# Shaping a nanobody against a response regulator receiver protein

The target was a response regulator receiver protein: MTAERTVLLVEDNDDLASLYRRYLDGEYRVRSARTGREAIRKATPAVDLVVLDHKLPDMLGTDIHDQFRTSGLTTPVVMVSGTDPELLPDSDGIAAWLIKPFYKEELQETVQAVLTAAEPER

The starting nanobody (VHH) was: QVQLVESGGALVQPGGSLRLSCAASGFIYGNGAMRWYRQAPGKEREWVAGITGEDGRKSYEDSVEGRFTISRDDARNTVYLQMNSLKPEDTAVYYCTKLALGRSGRIYLVYWGQGTQVTVSS

Computed backbone of the complex, before any changes:
Amino acid sequence: MTAERTVLLVEDNDDLASLYRRYLDGEYRVRSARTGREAIRKATPAVDLVVLDHKLPDMLGTDIHDQFRTSGLTTPVVMVSGTDPELLPDSDGIAAWLIKPFYKEELQETVQAVLTAAEPER
Amino acid sequence: QVQLVESGGALVQPGGSLRLSCAASGFIYGNGAMRWYRQAPGKEREWVAGITGEDGRKSYEDSVEGRFTISRDDARNTVYLQMNSLKPEDTAVYYCTKLALGRSGRIYLVYWGQGTQVTVSS
């Protein structure tokens, strides 16, 4: 893929945010947010995918996703959770769940799969 | 890559019954939850029913409980929604979703069908 894709990474833990950013660097342009309010402000149409921690200091990830939808953003979301997604409330528009703990390959493959699925036909 | 195809939508009179099917194709490492959503004209898409992948636990939205039954046939990779005592309020496009578990056990990709129209009208 020659087009530069932008991922918004939403994680309040500085060590995890740095780790996840390193997992994505080289493949994607990464923007970061540490709170739900910051994520909502940074989620512009230029963002191709959001990697979103479900549990943030000010909001739940699912609440942030709901606000994206209310504002008309259709950007796919990869939700990161320590809890099995079969146990979490259903949320329209979440493209994938990634269960902690995970490694570089799991994050990269998930982001790639979601971005590939979001491309127009052909 | 998983594809979901819904079928069974039709025009039916109030009090009638329909059985919706959702056939999944493509390779998956493990089964996750399957769920039904619906979207009525001019309304947000809403969850209707779900069945978990691990233990087959069923759940329903309050307005359909007692009238709708979700079930699955693992040999055919198909989930069903038996809809009884249909009301005009049940008119919607019905979508199925599947959480497809990845090789590592830490990734669920979310797939959606294209929908099937159910119309309840006298």

The site centred on the target's A96–I99 strand, the acidic stretch from D84 to D92, and the helix carrying E106 and A113. The nanobody's CDR3 ran along the strand, pairing backbone to backbone, while CDR1, CDR2 and the framework met the acidic stretch.

Every structure and binding outcome here was computed rather than measured. Numbering is sequential along each chain, not an antibody scheme, and residues belong to the nanobody unless marked as the target's. Each variant was compared with its parent, the best design up to that point.

## CDR3 along the target strand

With the starting design as the baseline, Y108N lowered predicted affinity. In CDR3, Y108 had rested against target P85 and I99 and shared a backbone hydrogen bond with target W97. The variant could not be placed reliably on the target, perhaps because a small amide cannot replace a ring against those nonpolar side chains.

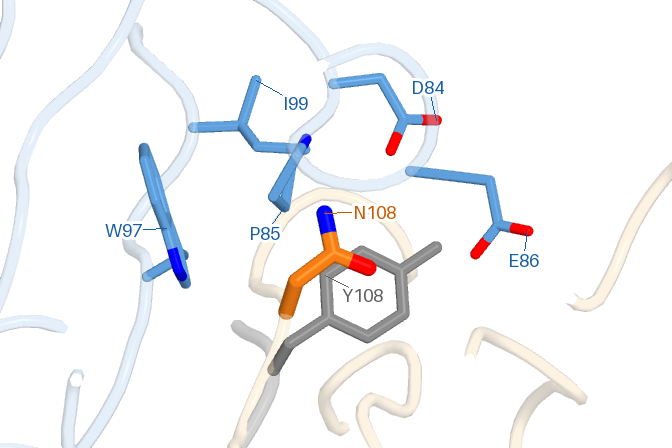
Y108N is shown with the old side chain in gray, the new one in orange, and target D84, P85, E86, W97 and I99 in blue. Dashes in these pictures mark polar contacts in a single prediction; only those that persist from model to model count as bonds in the text.

Y108S also brought a decline in computed affinity. Serine retains a hydroxyl but has none of the ring's surface for target P85 and I99, and again no dependable binding geometry emerged. Both results suggest that tyrosine's bulk mattered, and Y108 stayed.

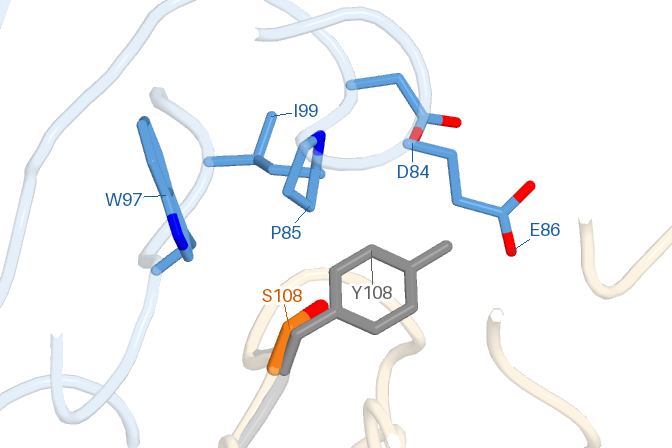
Y108S is shown beside target P85, W97 and I99.

According to the prediction, L109V made the nanobody worse at holding the target. This CDR3 leucine had leaned on A113 in the target's helix. The shorter valine may not reach it, although the modelled complex was too uncertain to tell. The starting design remained the parent.

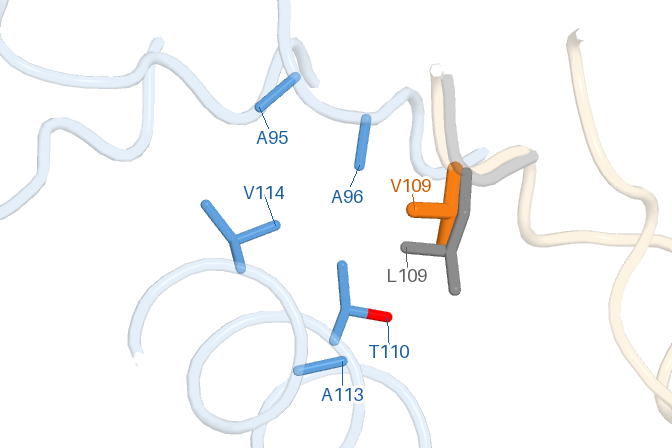
L109V is shown near target A96, T110, A113 and V114.

## The margins of the interface

Relative to the parent, I28T raised predicted affinity and was carried forward. Neither side chain at this CDR1 position made a lasting target contact, so the effect was presumably indirect. Elsewhere, R35 exchanged its packing and salt bridge with target D90 for hydrogen bonds to target S91 and the target's L88 backbone. Y37 gained a bond to the backbone of target D92, while R45 stopped packing against that residue.

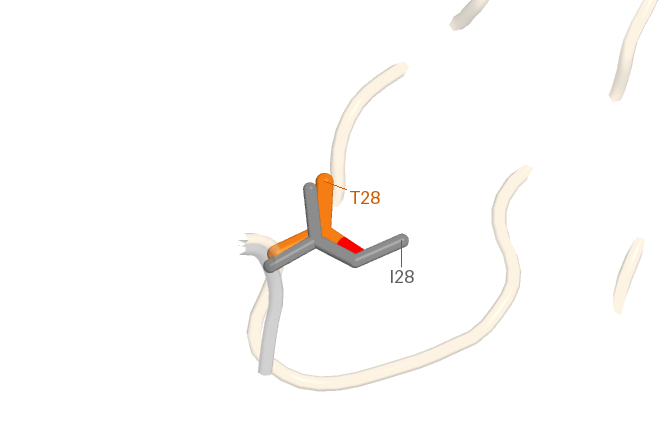
I28T is shown with no target residue close enough to draw.

G105S was an improvement in computed affinity and joined the parent. Both glycine and serine only grazed target I99, but nearby in CDR3, R106 gained packing against that residue and Y108 gained a hydrogen bond to target D84. Serine is less flexible than glycine and may have steadied the loop.

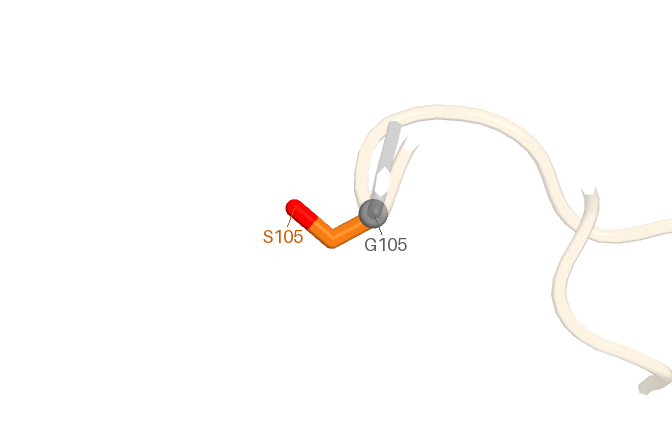
G105S is shown without any target residue in drawing range.

## CDR3 and its neighbouring loops

R57I/L101K/V110T was predicted to make the nanobody better at holding the target, and all three substitutions were kept. Position 57 in CDR2 lost a glancing contact with target L87, and position 101 in CDR3 had no stable partner before or after. Further along CDR3, V110 had nestled against target I94 and A95.

Threonine preserved the backbone bond to target A95, lay against target D92 and A95, and added a hydrogen bond to the target's I94 backbone. R35 and Y37 also gained bonds to the target loop. A valine-shaped residue with a hydroxyl plausibly suits this polar spot, but the variant did not isolate it.

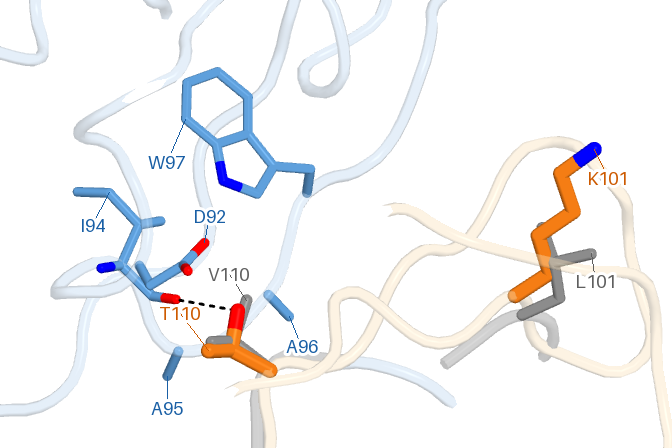
V110T and L101K are shown with target D92, I94 and A95.

Against this new parent, I57E/K58T/T110V lowered modelled affinity. The two CDR2 positions had no persistent contacts either way. Restoring valine removed the bond to the target's I94 backbone, and R35 lost contacts with target P89 and D92, although R45 gained a salt bridge to the latter. The missing hydroxyl is one possible cause, but the CDR2 changes also made the nanobody more negative against an acidic site.

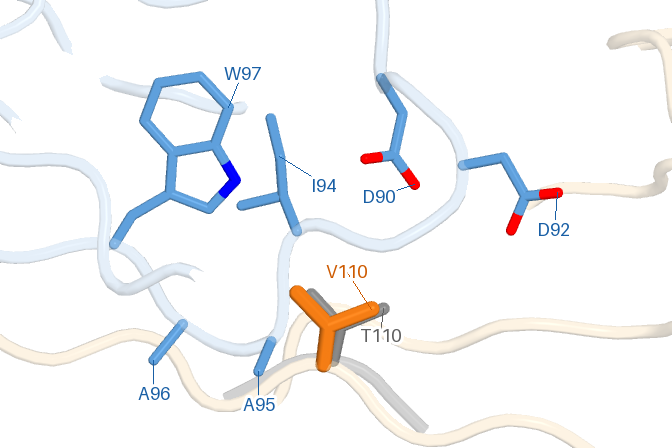
T110V is shown alongside target D92, I94 and A95.

N31S/G32T/S104G produced a steep decline in predicted affinity. In CDR1, positions 31 and 32 still just brushed target E86. In CDR3, glycine gave up the hydrogen bond and close packing that S104 had made with target E106, and R35 and Y37 lost bonds to the target loop. No single substitution could be blamed.

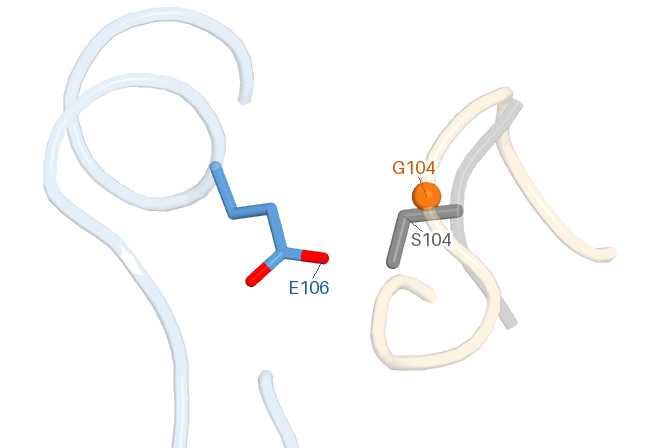
S104G is shown next to target E106.

## Position 110 and the acidic loop

In the prediction, T110I left the nanobody worse at holding the target. Isoleucine touched target I94, A95 and W97, but lost threonine's contact with target D92 and its bond to the target's I94 backbone. R35 again lost contacts with target P89 and D92. Extra hydrophobic surface seemed a poor trade for the hydroxyl.

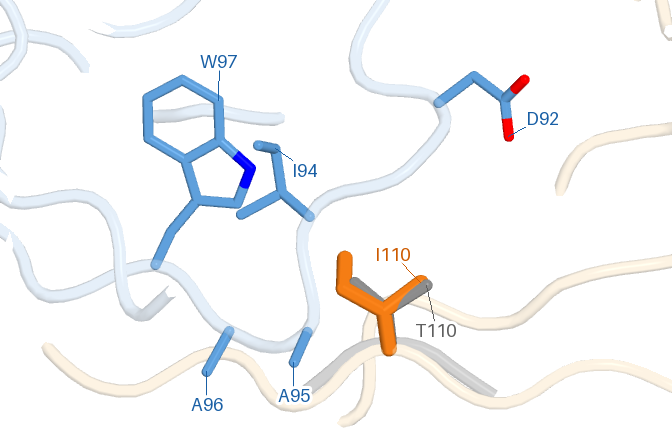
T110I is shown among target D92, I94, A95 and W97.

Compared with the parent, T110M sharply lowered expected affinity. Methionine retained only the packing and backbone bond with target A95. R35 returned to its salt bridge with target D90 and lost its bonds to the backbone of target L88 and P89. A long side chain may have unsettled the fit of this loop, and threonine stayed.

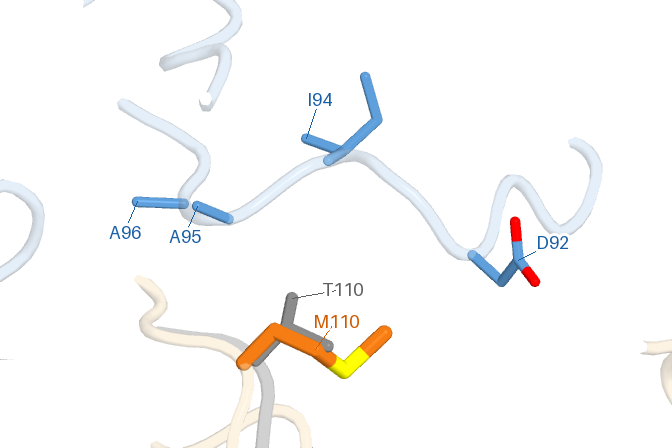
T110M is shown with target D92, I94, A95 and A96.

## Facing the target helix

G32K/L99H/R106V caused a large decline in computed affinity. In the parent, G32 had skimmed target E86, while in CDR3, L99 had covered target P85 and E86, and R106 had paired with the target's I99 backbone and lain against target E106. The variant gave no trustworthy complex, so the three effects could not be separated.

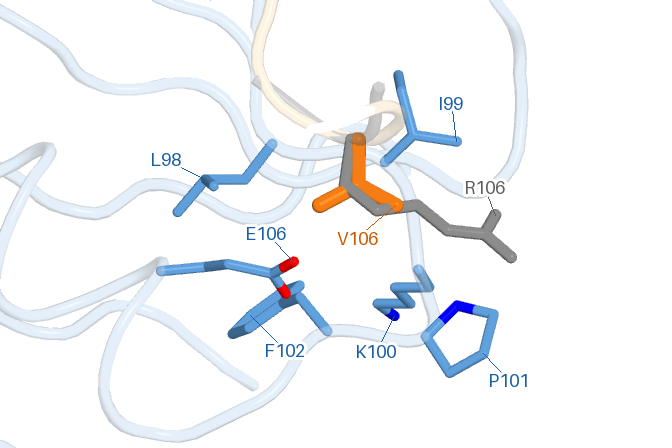
R106V is shown near target I99, P101, F102 and E106.

R106L, by the prediction, made the nanobody worse at holding the target. Leucine kept the backbone bond to target I99 and contacted target I99, F102 and E106, yet R35, Y37 and W47 lost bonds to the backbone of the target loop. Arginine's positive charge may suit the surroundings of target E106 better than added nonpolar contact does.

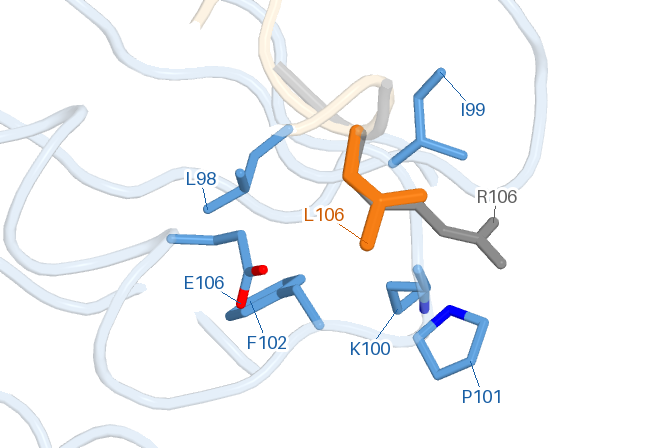
R106L is shown beside target I99, F102 and E106.

With the same parent as the baseline, L109W greatly lowered predicted affinity. Where leucine had met only target A113, tryptophan also reached target A96, T110 and V114. However, R35, Y37 and W47 again lost bonds to the target loop, suggesting that the large ring shifted the nanobody. Taken with L109V, this points to a preference for leucine's size and shape.

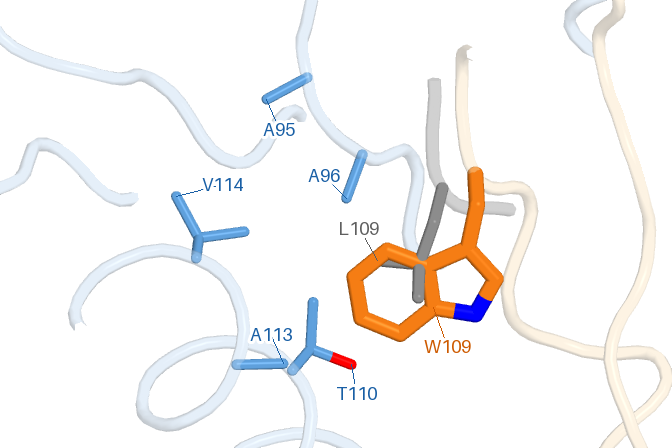
L109W is shown with target A96, T110, A113 and V114.

## Around target E86 and CDR2

G32R brought a large decline in modelled affinity. Glycine had made only a faint contact with target E86, and despite that nearby negative charge, the arginine variant found no convincing placement. Position 32 may have little room, or may need a backbone shape that favors glycine. Either would fit the earlier variants containing G32T and G32K.

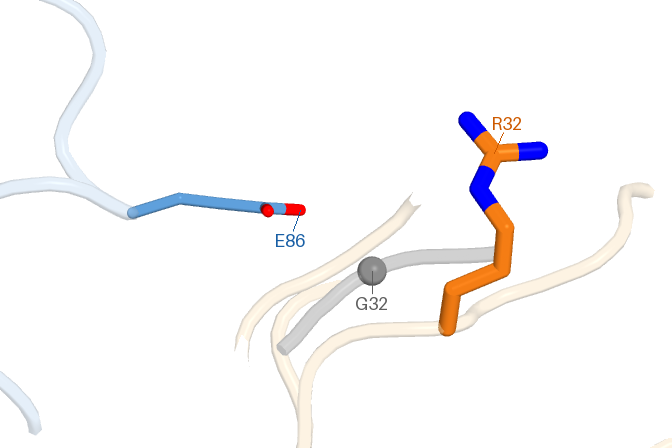
G32R is overlaid on the earlier design's pose, next to target E86.

According to the prediction, D55G made the nanobody no better or worse at holding the target. Neither residue at this CDR2 position engaged the target consistently, so there was apparently little to gain or lose. The parent kept D55.

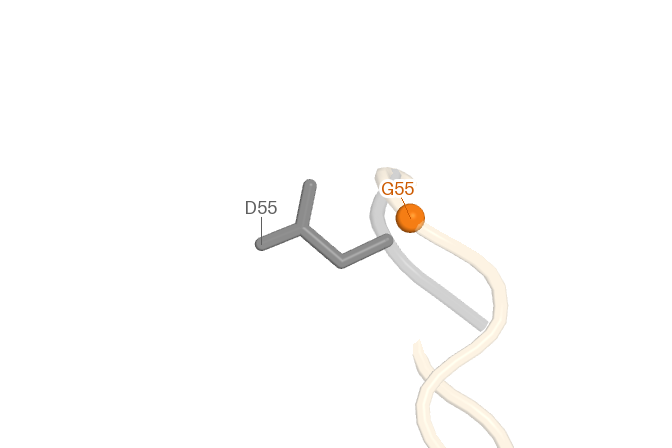
D55G is shown with no target residue near enough to include.

Set against the parent, G32R/L99R/S104I lowered predicted affinity by a wide margin. It put charges where G32 had bordered target E86 and L99 had covered target P85 and E86, and it removed the hydroxyl that bonded to target E106. No reliable complex emerged. G32R alone had already caused a large drop, so this said little about the other two substitutions.

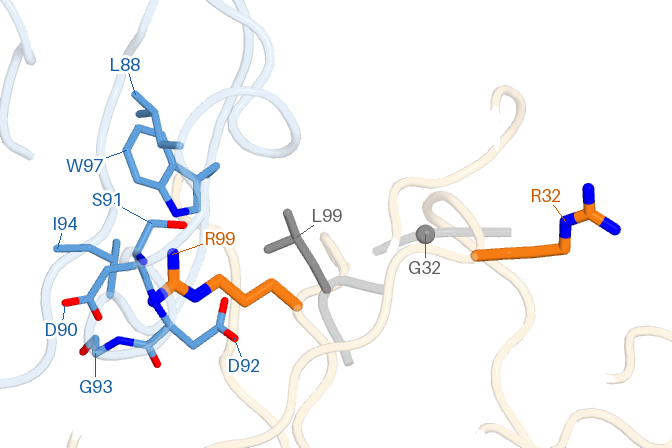
L99R and G32R are overlaid on the earlier design's pose, with target L88, D90, D92 and W97.

## The ends of the paired strand

R106F led to a steep decline in computed affinity. The backbone bond to target I99 survived, but the contact with target E106 disappeared and the ring found no replacement. As with leucine, a hydrophobic residue seemed a poor substitute for flexible, charged arginine.

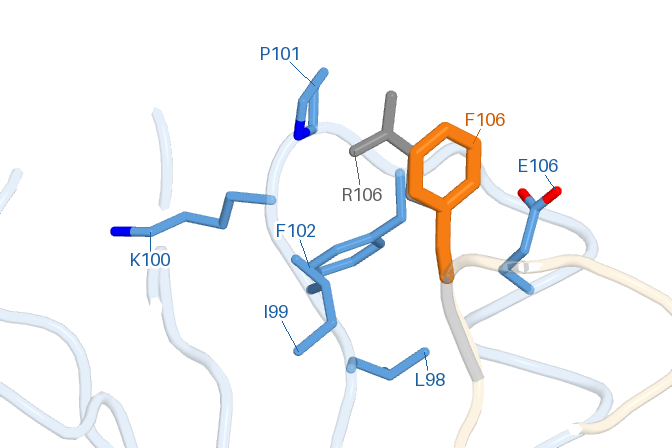
R106F is shown alongside target I99, F102 and E106.

N31S/K101R/T110N was predicted to make the nanobody much worse at holding the target. Position 31 still only grazed target E86, and position 101 remained unengaged. Asparagine kept the bonds to target I94 and A95 but lost the packing against target D92, while R35 lost its bonds to the backbone of target P85 and P89. Threonine's shape may matter alongside its hydrogen bond, though the other substitutions could have contributed.

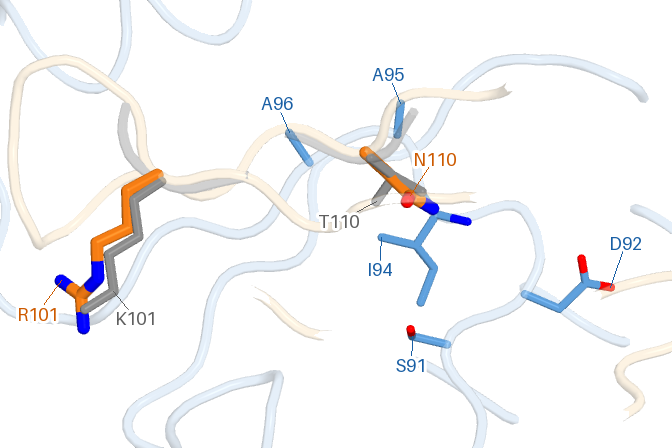
T110N and K101R are shown with target S91, D92, I94 and A95.

## What this target wants from a binder

The best design overall carried I28T/R57I/L101K/G105S/V110T, with a confidently modelled interface and far better predicted binding than the start.

Its sequence was: QVQLVESGGALVQPGGSLRLSCAASGFTYGNGAMRWYRQAPGKEREWVAGITGEDGIKSYEDSVEGRFTISRDDARNTVYLQMNSLKPEDTAVYYCTKLAKGRSSRIYLTYWGQGTQVTVSS

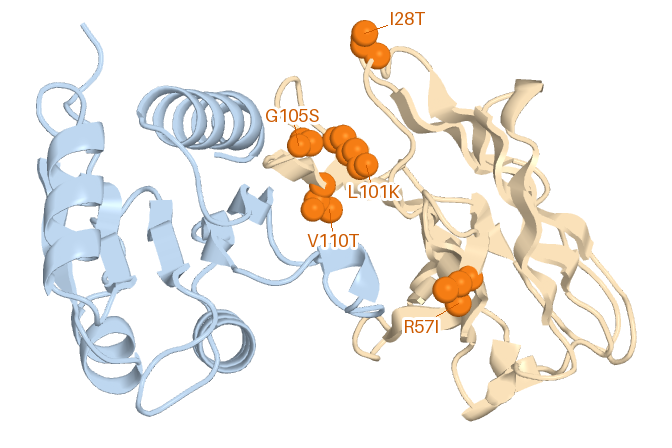
The final complex is shown with the target in pale blue, the nanobody in pale orange, and side chains that differ from the start as orange spheres.

The predictions favored a CDR3 that pairs its backbone with the target, through positions 106, 108 and 110 to target I99, W97 and A95. Along that stretch they preferred arginine at 106 beside target E106, a tyrosine ring at 108 over target P85 and I99, a medium-sized leucine at 109 against target A113, and a compact, polar threonine at 110. S104 bonded to target E106 and L99 covered target P85, though neither was tested alone. Threonine at 28 and serine at 105 helped with little or no direct contact.

The other half of the interface joined R35, Y37, W47, T97 and W112 to the target's acidic loop, all through side chains able to donate hydrogen bonds. These positions were never substituted, but R35 repeatedly lost bonds there in variants with lower predicted affinity.

The predictions argued against shrinking Y108, resizing L109, placing hydrophobic residues at 106 or larger ones at 110, and replacing G32 with a long, charged side chain. They favored preserving the hydrogen bonds to the target loop over adding hydrophobic contact along CDR3.